The binder covers a patch where a short helix lies beside an exposed, largely hydrophobic strand, with loops around the rim. The target is a beta-lactam-binding protein with a PASTA domain from Actinomycetospora, possibly just one domain of it, and the binder is a 115-residue nanobody. All structures and binding effects here are computed, not measured.

Target sequence: MSEDTATTSSRPAARVPELTGVPVSEAHDRALDAGLLAVPENAFHTAAGRAHVGRQDPEPGTSVETGSIVRIWISSD

Starting nanobody: QVQLVESGGGLVQAGGSLRLSCAASGFTVSKRNMYWYRQAPGKEREWVAAIEAVNGITEYADSVKGRFTISRDNAKNTVYLQMNSLKPEDTAVYYCYVYVGGEYWGQGTQVTVSA

Structure prediction before any mutation:
Amino acid sequence: MSEDTATTSSRPAARVPELTGVPVSEAHDRALDAGLLAVPENAFHTAAGRAHVGRQDPEPGTSVETGSIVRIWISSD
Amino acid sequence: QVQLVESGGGLVQAGGSLRLSCAASGFTVSKRNMYWYRQAPGKEREWVAAIEAVNGITEYADSVKGRFTISRDNAKNTVYLQMNSLKPEDTAVYYCYVYVGGEYWGQGTQVTVSA
């Protein structure tokens, strides 16, 4: 029994995970495990190697459709 | 060495179509999320489309949804952006992007849509 009555009933709900503070590769893995796609918003200058997520949108715990994006802002140490 | 090379840009009339290609080397496109971004003159670079590595889920910015299709050809290690029903607002340099131990961008390909 689905609680989802949205007009696009082909996608179940998913919950946005906590991505802030983790390495970018782990953030991609967490997003995928939740059925979501992480999208880097500031991905044209960030230094390679030790990059991590400094901010995300939507916030952790937000309910979205499976396959939705989660915007991330990458920070360098 | 990770490298991304975009091609297929050009001048097209509104309502027309173009197919962009992003040839990748130094990694396998089917094992990484792949992205298209664009940057219009005087605007910030914005996300356009993505294809997810594991399940092949595709997602699009609202402004292009229903008109653009991202796809990949694993045998050619290449990602595509099929752009249909082009509008003058789609005029931009289009970039391919991947994160593989670091961020990598292609050089970009110009798409110009005349009214």

Numbering runs sequentially along each chain, not by an antibody scheme. Every edit is to the binder, and each mutant is made from and compared with the incumbent, the best design so far.

## Mutant 1

Asn33 in CDR1 hydrogen-bonds to target His28 and touches Leu37, while Glu103 in CDR3 rests on target Ala43. Do Asn33Val and Glu103Leu hurt binding?

Yes, predicted binding weakens, and the starting design stays. No reliable pose emerges, and neither edit can be blamed alone.

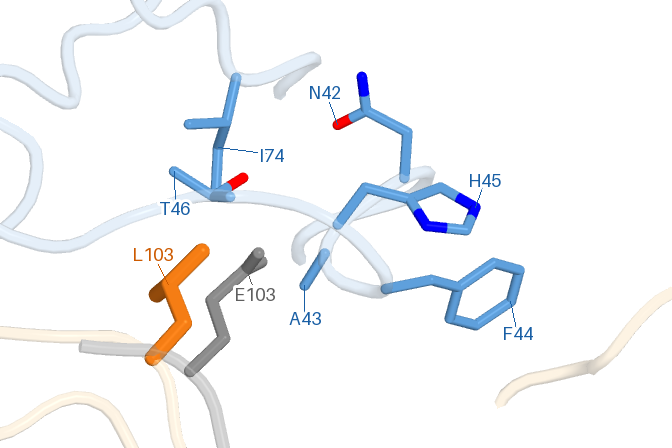
Glu103Leu by target Asn42 to Thr46 and Ile74, with the old side chain gray, the new orange and the target blue. Throughout, dashed lines are the polar contacts of just the one model drawn; the discussion ignores those that don't recur across predictions.

## Mutant 2

Val54 in CDR2 has no steady target contact. Is Val54Ile a neutral change?

Yes, it is predicted to be neutral and is not kept. Isoleucine also stays clear of the target, which probably explains why.

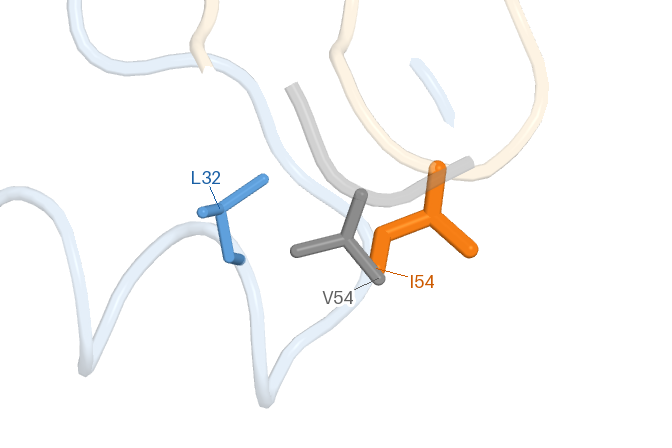
Val54Ile with target Leu32.

## Mutant 3

Ile57 grazes target Gly67, and Gly102 grazes target Ala48. How would you describe the impact of Ile57Gly with Gly102Leu?

Negative, by prediction. The pose is uncertain; adding a glycine to one loop and removing one from another may disturb either.

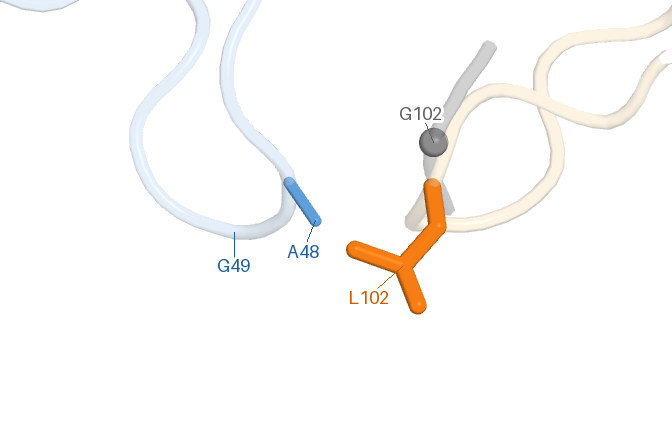
Gly102Leu with target Ala48 and Gly49.

## Mutant 4

Asn33 bonds to target His28 and lies against Leu37. Does Asn33Ile improve complementarity?

No, predicted binding worsens greatly, leaving no dependable pose. Isoleucine's side chain cannot hydrogen-bond, suggesting that the amide matters despite its greasy neighbor.

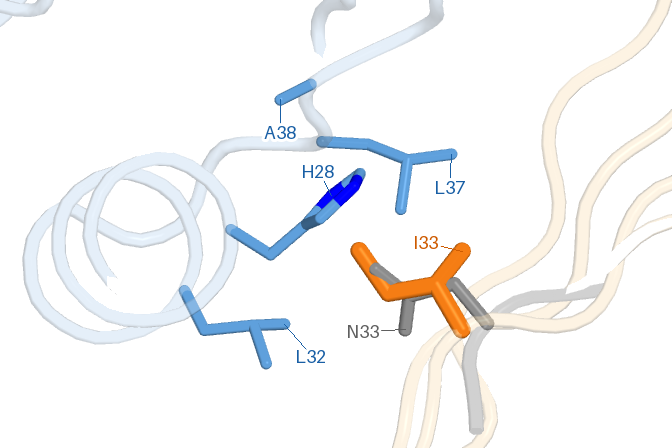
Asn33Ile with target His28, Leu32, Leu37 and Ala38.

## Mutant 5

In CDR3, Tyr99 touches target Val24 and Glu103 touches target Ala43. Do Tyr99His and Glu103Val hurt binding?

No, they are predicted to help, and this mutant becomes the incumbent. The pose shifts: His99 meets Ser25 and His28 on the target helix, while Val103 has no steady partner. Asn33 now bonds to the backbone of target Leu36, and Ile57 settles against target Arg11 and Gly67. Tyr35, Glu52 and Tyr97 lose contact with target Pro40, Leu32 and Ala43, respectively. The smaller ring may suit the helix better, but either edit could be responsible.

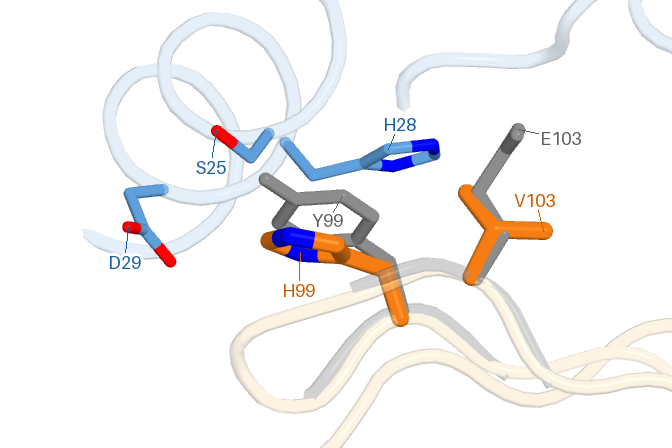
Tyr99His and Glu103Val with target Ser25, His28 and Asp29, the old binder laid onto the new pose.

## Mutant 6

Asn33 bonds to the backbone of target Leu36, and both it and Ala50 touch target Leu37. Is Asn33Thr with Ala50Trp neutral?

No, it is predicted to be very detrimental. No convincing pose remains; threonine may miss the bond, or tryptophan may crowd the strand.

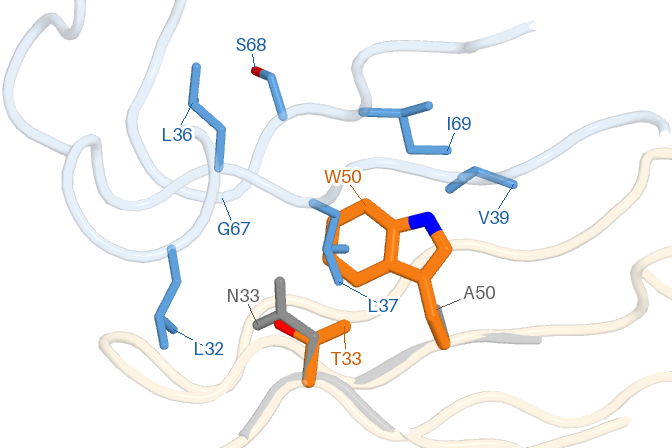
Asn33Thr and Ala50Trp laid onto the earlier pose, near target Leu36, Leu37, Val39 and Ile69.

## Mutant 7

Gly101 in CDR3 makes no lasting target contact. What is the impact of Gly101Lys?

Strongly positive, by prediction, and the edit is carried forward. Lys101 has no steady partner either, but His99 gains a hydrogen bond to the backbone of target Ser25. The effect seems indirect: replacing glycine may stiffen the loop, or a positive charge may suit this acidic target.

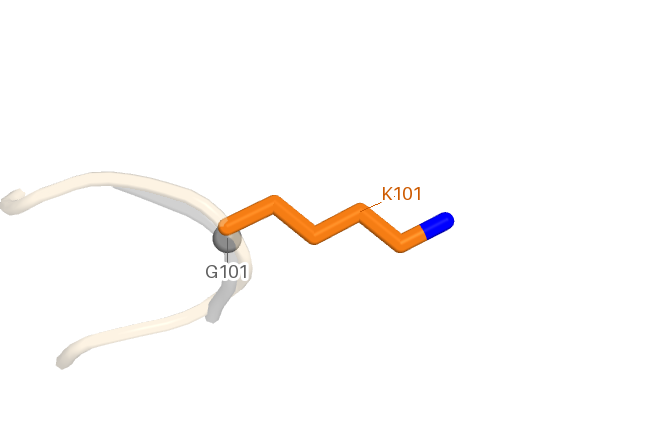
Gly101Lys, with no target residue close enough to draw.

## Mutant 8

Asn33 and Tyr35 bond to the target backbone at Leu36 and Ala38, and Tyr35 also touches target His28 and Val39. Do Asn33Gln and Tyr35Trp improve complementarity?

No, computed binding worsens sharply, and the pose is unresolved. Both replacements are larger and may misplace the groups that bond to the backbone.

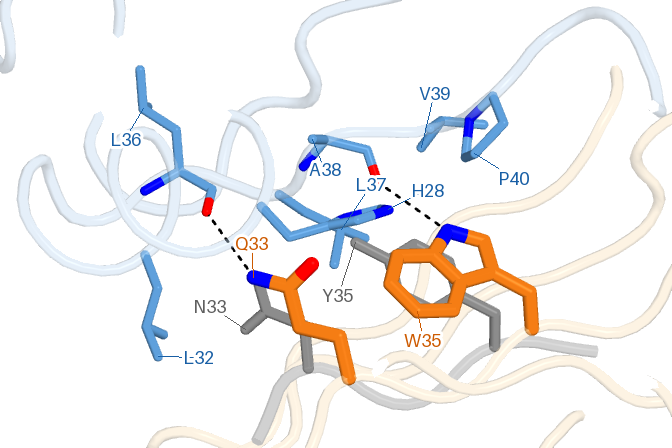
Tyr35Trp and Asn33Gln with target His28, Leu32 and Leu36 to Pro40.

## Mutant 9

Val54 still lacks a steady target partner. Does Val54Tyr hurt binding?

Yes, predicted binding suffers badly. Tyrosine finds no partner either, and binder Arg32 loses a salt bridge to target Asp29. These contacts do not clearly explain so large a drop.

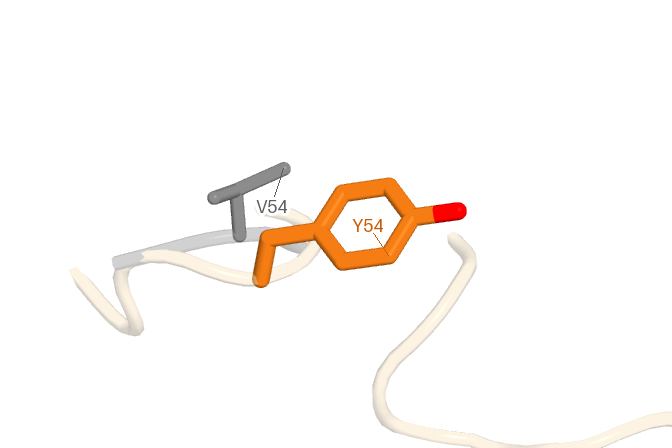
Val54Tyr, the old binder laid onto the new pose, with no target residue near enough to draw.

## Mutant 10

Tyr97 bonds to target His28 and touches Pro40, while His99 bonds to the backbone of target Ser25. Is Tyr97Leu with His99Phe neutral?

No, the predicted loss is large, with no trustworthy pose. Both edits remove hydrogen-bonding groups, which probably loosens the hold on the helix.

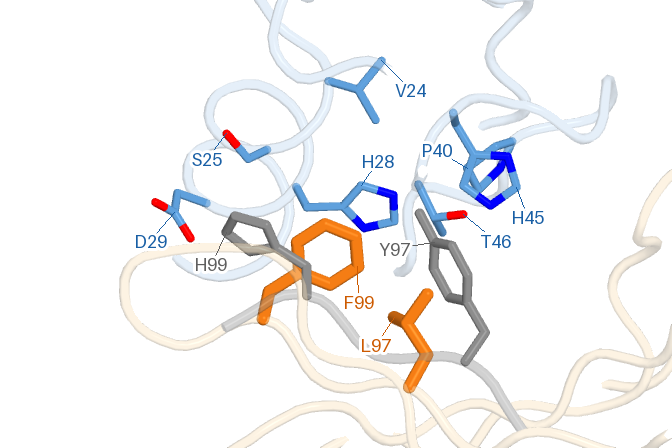
His99Phe and Tyr97Leu near target Val24, Ser25, His28 and Pro40.

## Mutant 11

Asn33 holds the backbone of target Leu36 and touches Leu37. How would you describe the impact of Asn33Pro?

Negative, according to the prediction. Proline touches target Leu32 and Leu37 but cannot donate a hydrogen bond, a likely cause. Neighboring contacts also rearrange, with binder Ala50 and Glu59 leaving target Leu37.

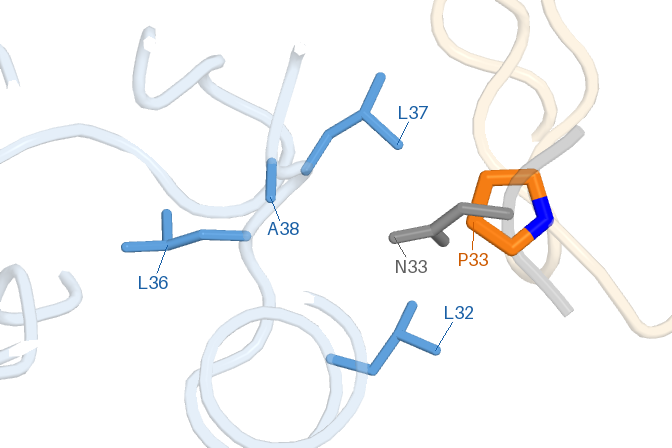
Asn33Pro with target Leu32, Leu36, Leu37 and Ala38.

## Mutant 12

Ile57 lies against target Arg11 and Gly67. Does Ile57Glu improve complementarity?

No, predicted binding is essentially unchanged, so Ile57 stays. Glutamate keeps both contacts and adds a salt bridge to Arg11, while binder Tyr97 loses target Pro40. The cost of stripping water from the charges may cancel the bridge's benefit.

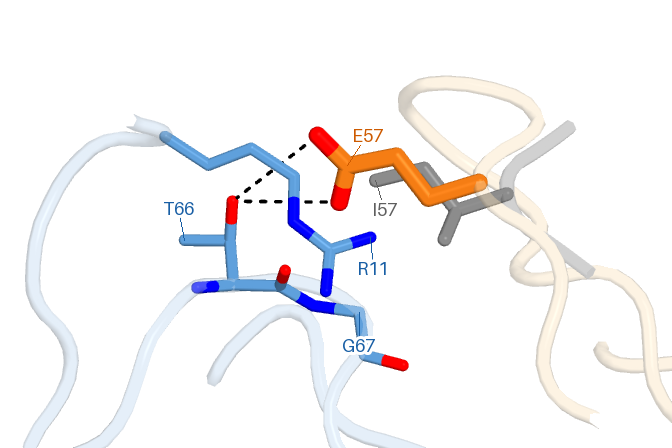
Ile57Glu with target Arg11, Thr66 and Gly67.

## Mutant 13

Tyr35 sits against target His28, Ala38 and Val39, and Ala50 against target Leu37. Do Tyr35Arg and Ala50Gln hurt binding?

Yes, computed binding falls steeply, and no clear pose survives. Long polar side chains probably suit this hydrophobic strand poorly, though their effects cannot be separated.

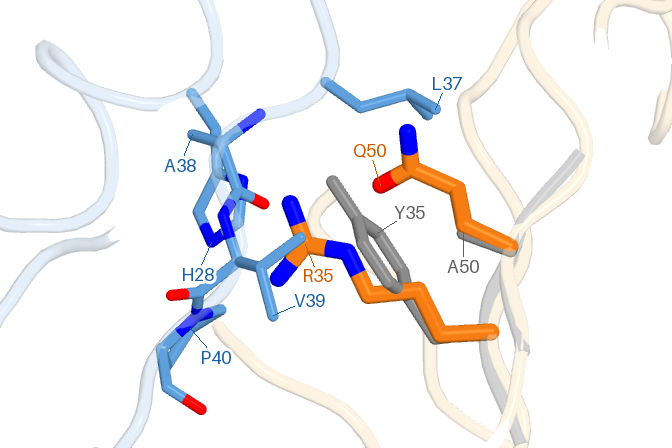
Tyr35Arg and Ala50Gln laid onto the earlier pose, with target His28 and Leu37 to Pro40.

## Mutant 14

Ile57 touches target Arg11 and Gly67, and His99 bonds to the backbone of target Ser25. Is Ile57His with His99Leu neutral?

No, it is predicted to be highly detrimental. His57 only brushes those partners, and Leu99 touches target Val24, Ser25 and His28 without a hydrogen bond. The bonds from Asn33 to target Leu36 and from Tyr97 to target His28 also vanish, so a weakened polar network may be the cause.

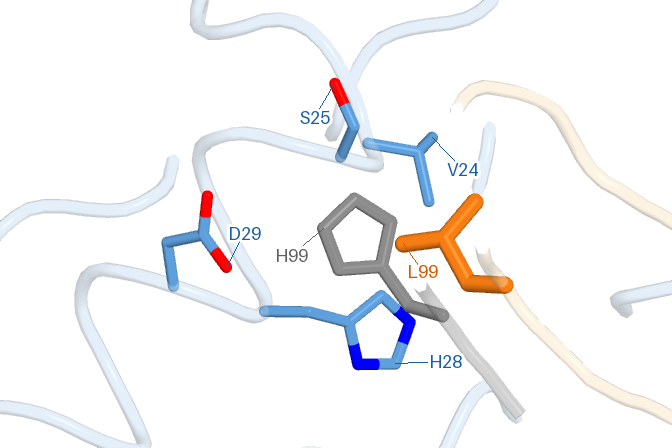
His99Leu with target Val24, Ser25, His28 and Asp29.

## Mutant 15

Arg32 forms a salt bridge with target Asp29, and Glu52 touches target Leu37 and Gly67. What is the impact of Arg32Met with Glu52Ile?

Strongly negative, as modelled. Without a reliable pose the cause is unclear, though branched isoleucine may fit poorly where flexible glutamate lies.

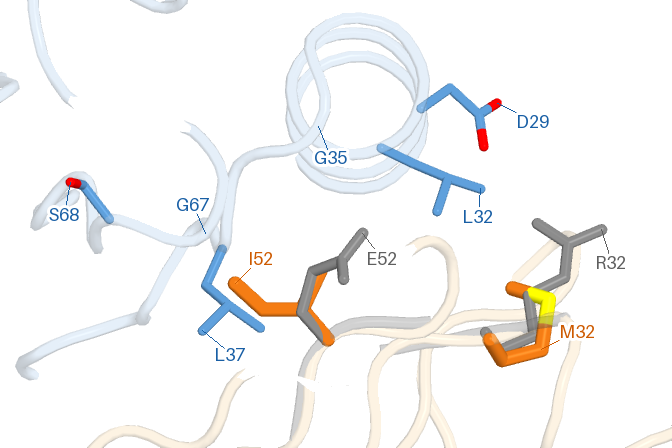
Glu52Ile and Arg32Met laid onto the earlier pose, near target Asp29, Leu32, Leu37 and Gly67.

## Mutant 16

Ala50 rests its methyl group on target Leu37. Does Ala50Ser improve complementarity?

No, predicted binding becomes far worse. Serine still touches Leu37, so lost contact is not the explanation. Burying a hydroxyl against leucine may be costly.

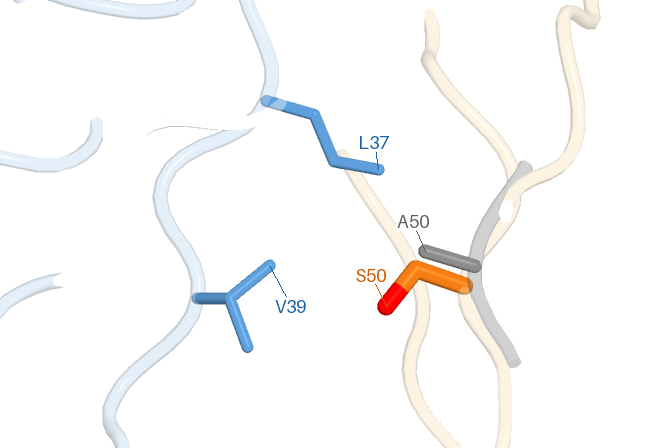
Ala50Ser with target Leu37 and Val39.

## Mutant 17

Tyr97 hydrogen-bonds to target His28 and leans on Pro40. Does Tyr97Phe hurt binding?

Yes, severely, by prediction. Phenylalanine still touches His28 but loses the bond and the Pro40 contact, and binder Tyr35 also leaves His28. Only the hydroxyl is removed, so it probably organizes this corner of the interface.

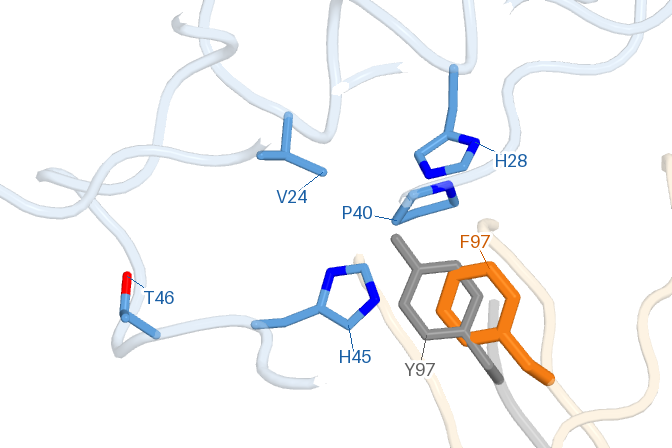
Tyr97Phe with target Val24, His28, Pro40, His45 and Thr46.

## Mutant 18

Glu52 contacts target Leu37 and Gly67, and His99 contacts target Ser25 and His28. Is Glu52Ile with His99Tyr neutral?

No, a large loss is predicted, and the pose is undetermined. Tyrosine may be too long to reproduce histidine's backbone bond, but Glu52Ile also appears in mutant 15 and could be responsible.

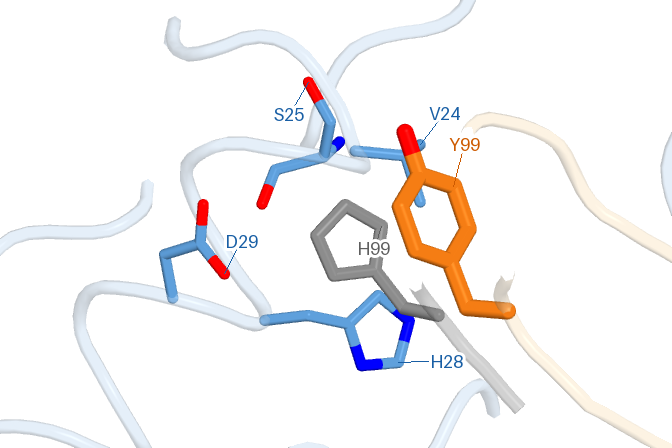
His99Tyr with target Val24, Ser25, His28 and Asp29.

## Mutant 19

In the incumbent, Val103 touches target Thr46. How would you describe the impact of Val103Leu?

Positive, by prediction, and it is kept. The longer leucine reaches target Val24, plausibly adding hydrophobic contact with the helix. Binder Arg32 loses its bridge to target Asp29, so that pairing seems dispensable.

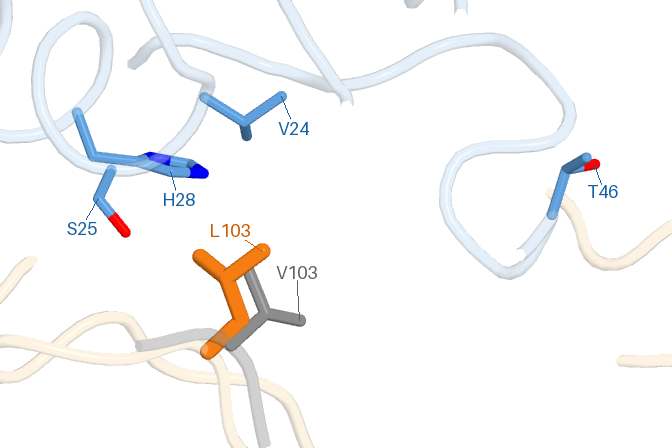
Val103Leu with target Val24, Ser25, His28 and Thr46.

## What the predictions favor

Mutant 19 is the best design overall. It carries Tyr99His, Gly101Lys and Glu103Leu, all in CDR3, and is predicted to bind far better than the start, with a confidently modelled interface.

Final nanobody: QVQLVESGGGLVQAGGSLRLSCAASGFTVSKRNMYWYRQAPGKEREWVAAIEAVNGITEYADSVKGRFTISRDNAKNTVYLQMNSLKPEDTAVYYCYVHVKGLYWGQGTQVTVSA

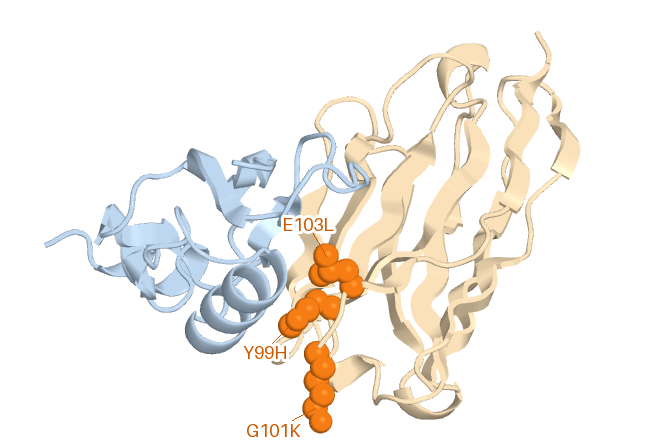
The final complex, with the target pale blue, the binder pale orange and side chains that differ from the start as orange spheres.

Along the target strand, the predictions favor backbone hydrogen bonds from binder Asn33, Tyr35 and Tyr37 to Leu36, Ala38 and Pro40, with small, nonpolar Ala50 against target Leu37. At the helix, they favor polar rings, with Tyr97 bonding to target His28 and His99 to the backbone of target Ser25. They also favor leucine at 103 against target Val24, and lysine over glycine at 101, though it makes no steady contact.

Binder Trp47, Glu52, Glu59 and Trp105 complete the interface, but like Tyr37 they are never edited alone. Position 57 accepts isoleucine or glutamate beside target Arg11. The predictions argue against replacing Asn33, removing the hydroxyl of Tyr97, adding polarity at 50 or placing a large ring at 54. Less certainly, because the evidence comes from paired edits, they also disfavor bulk at 50 and replacing Tyr35, Glu52 or His99.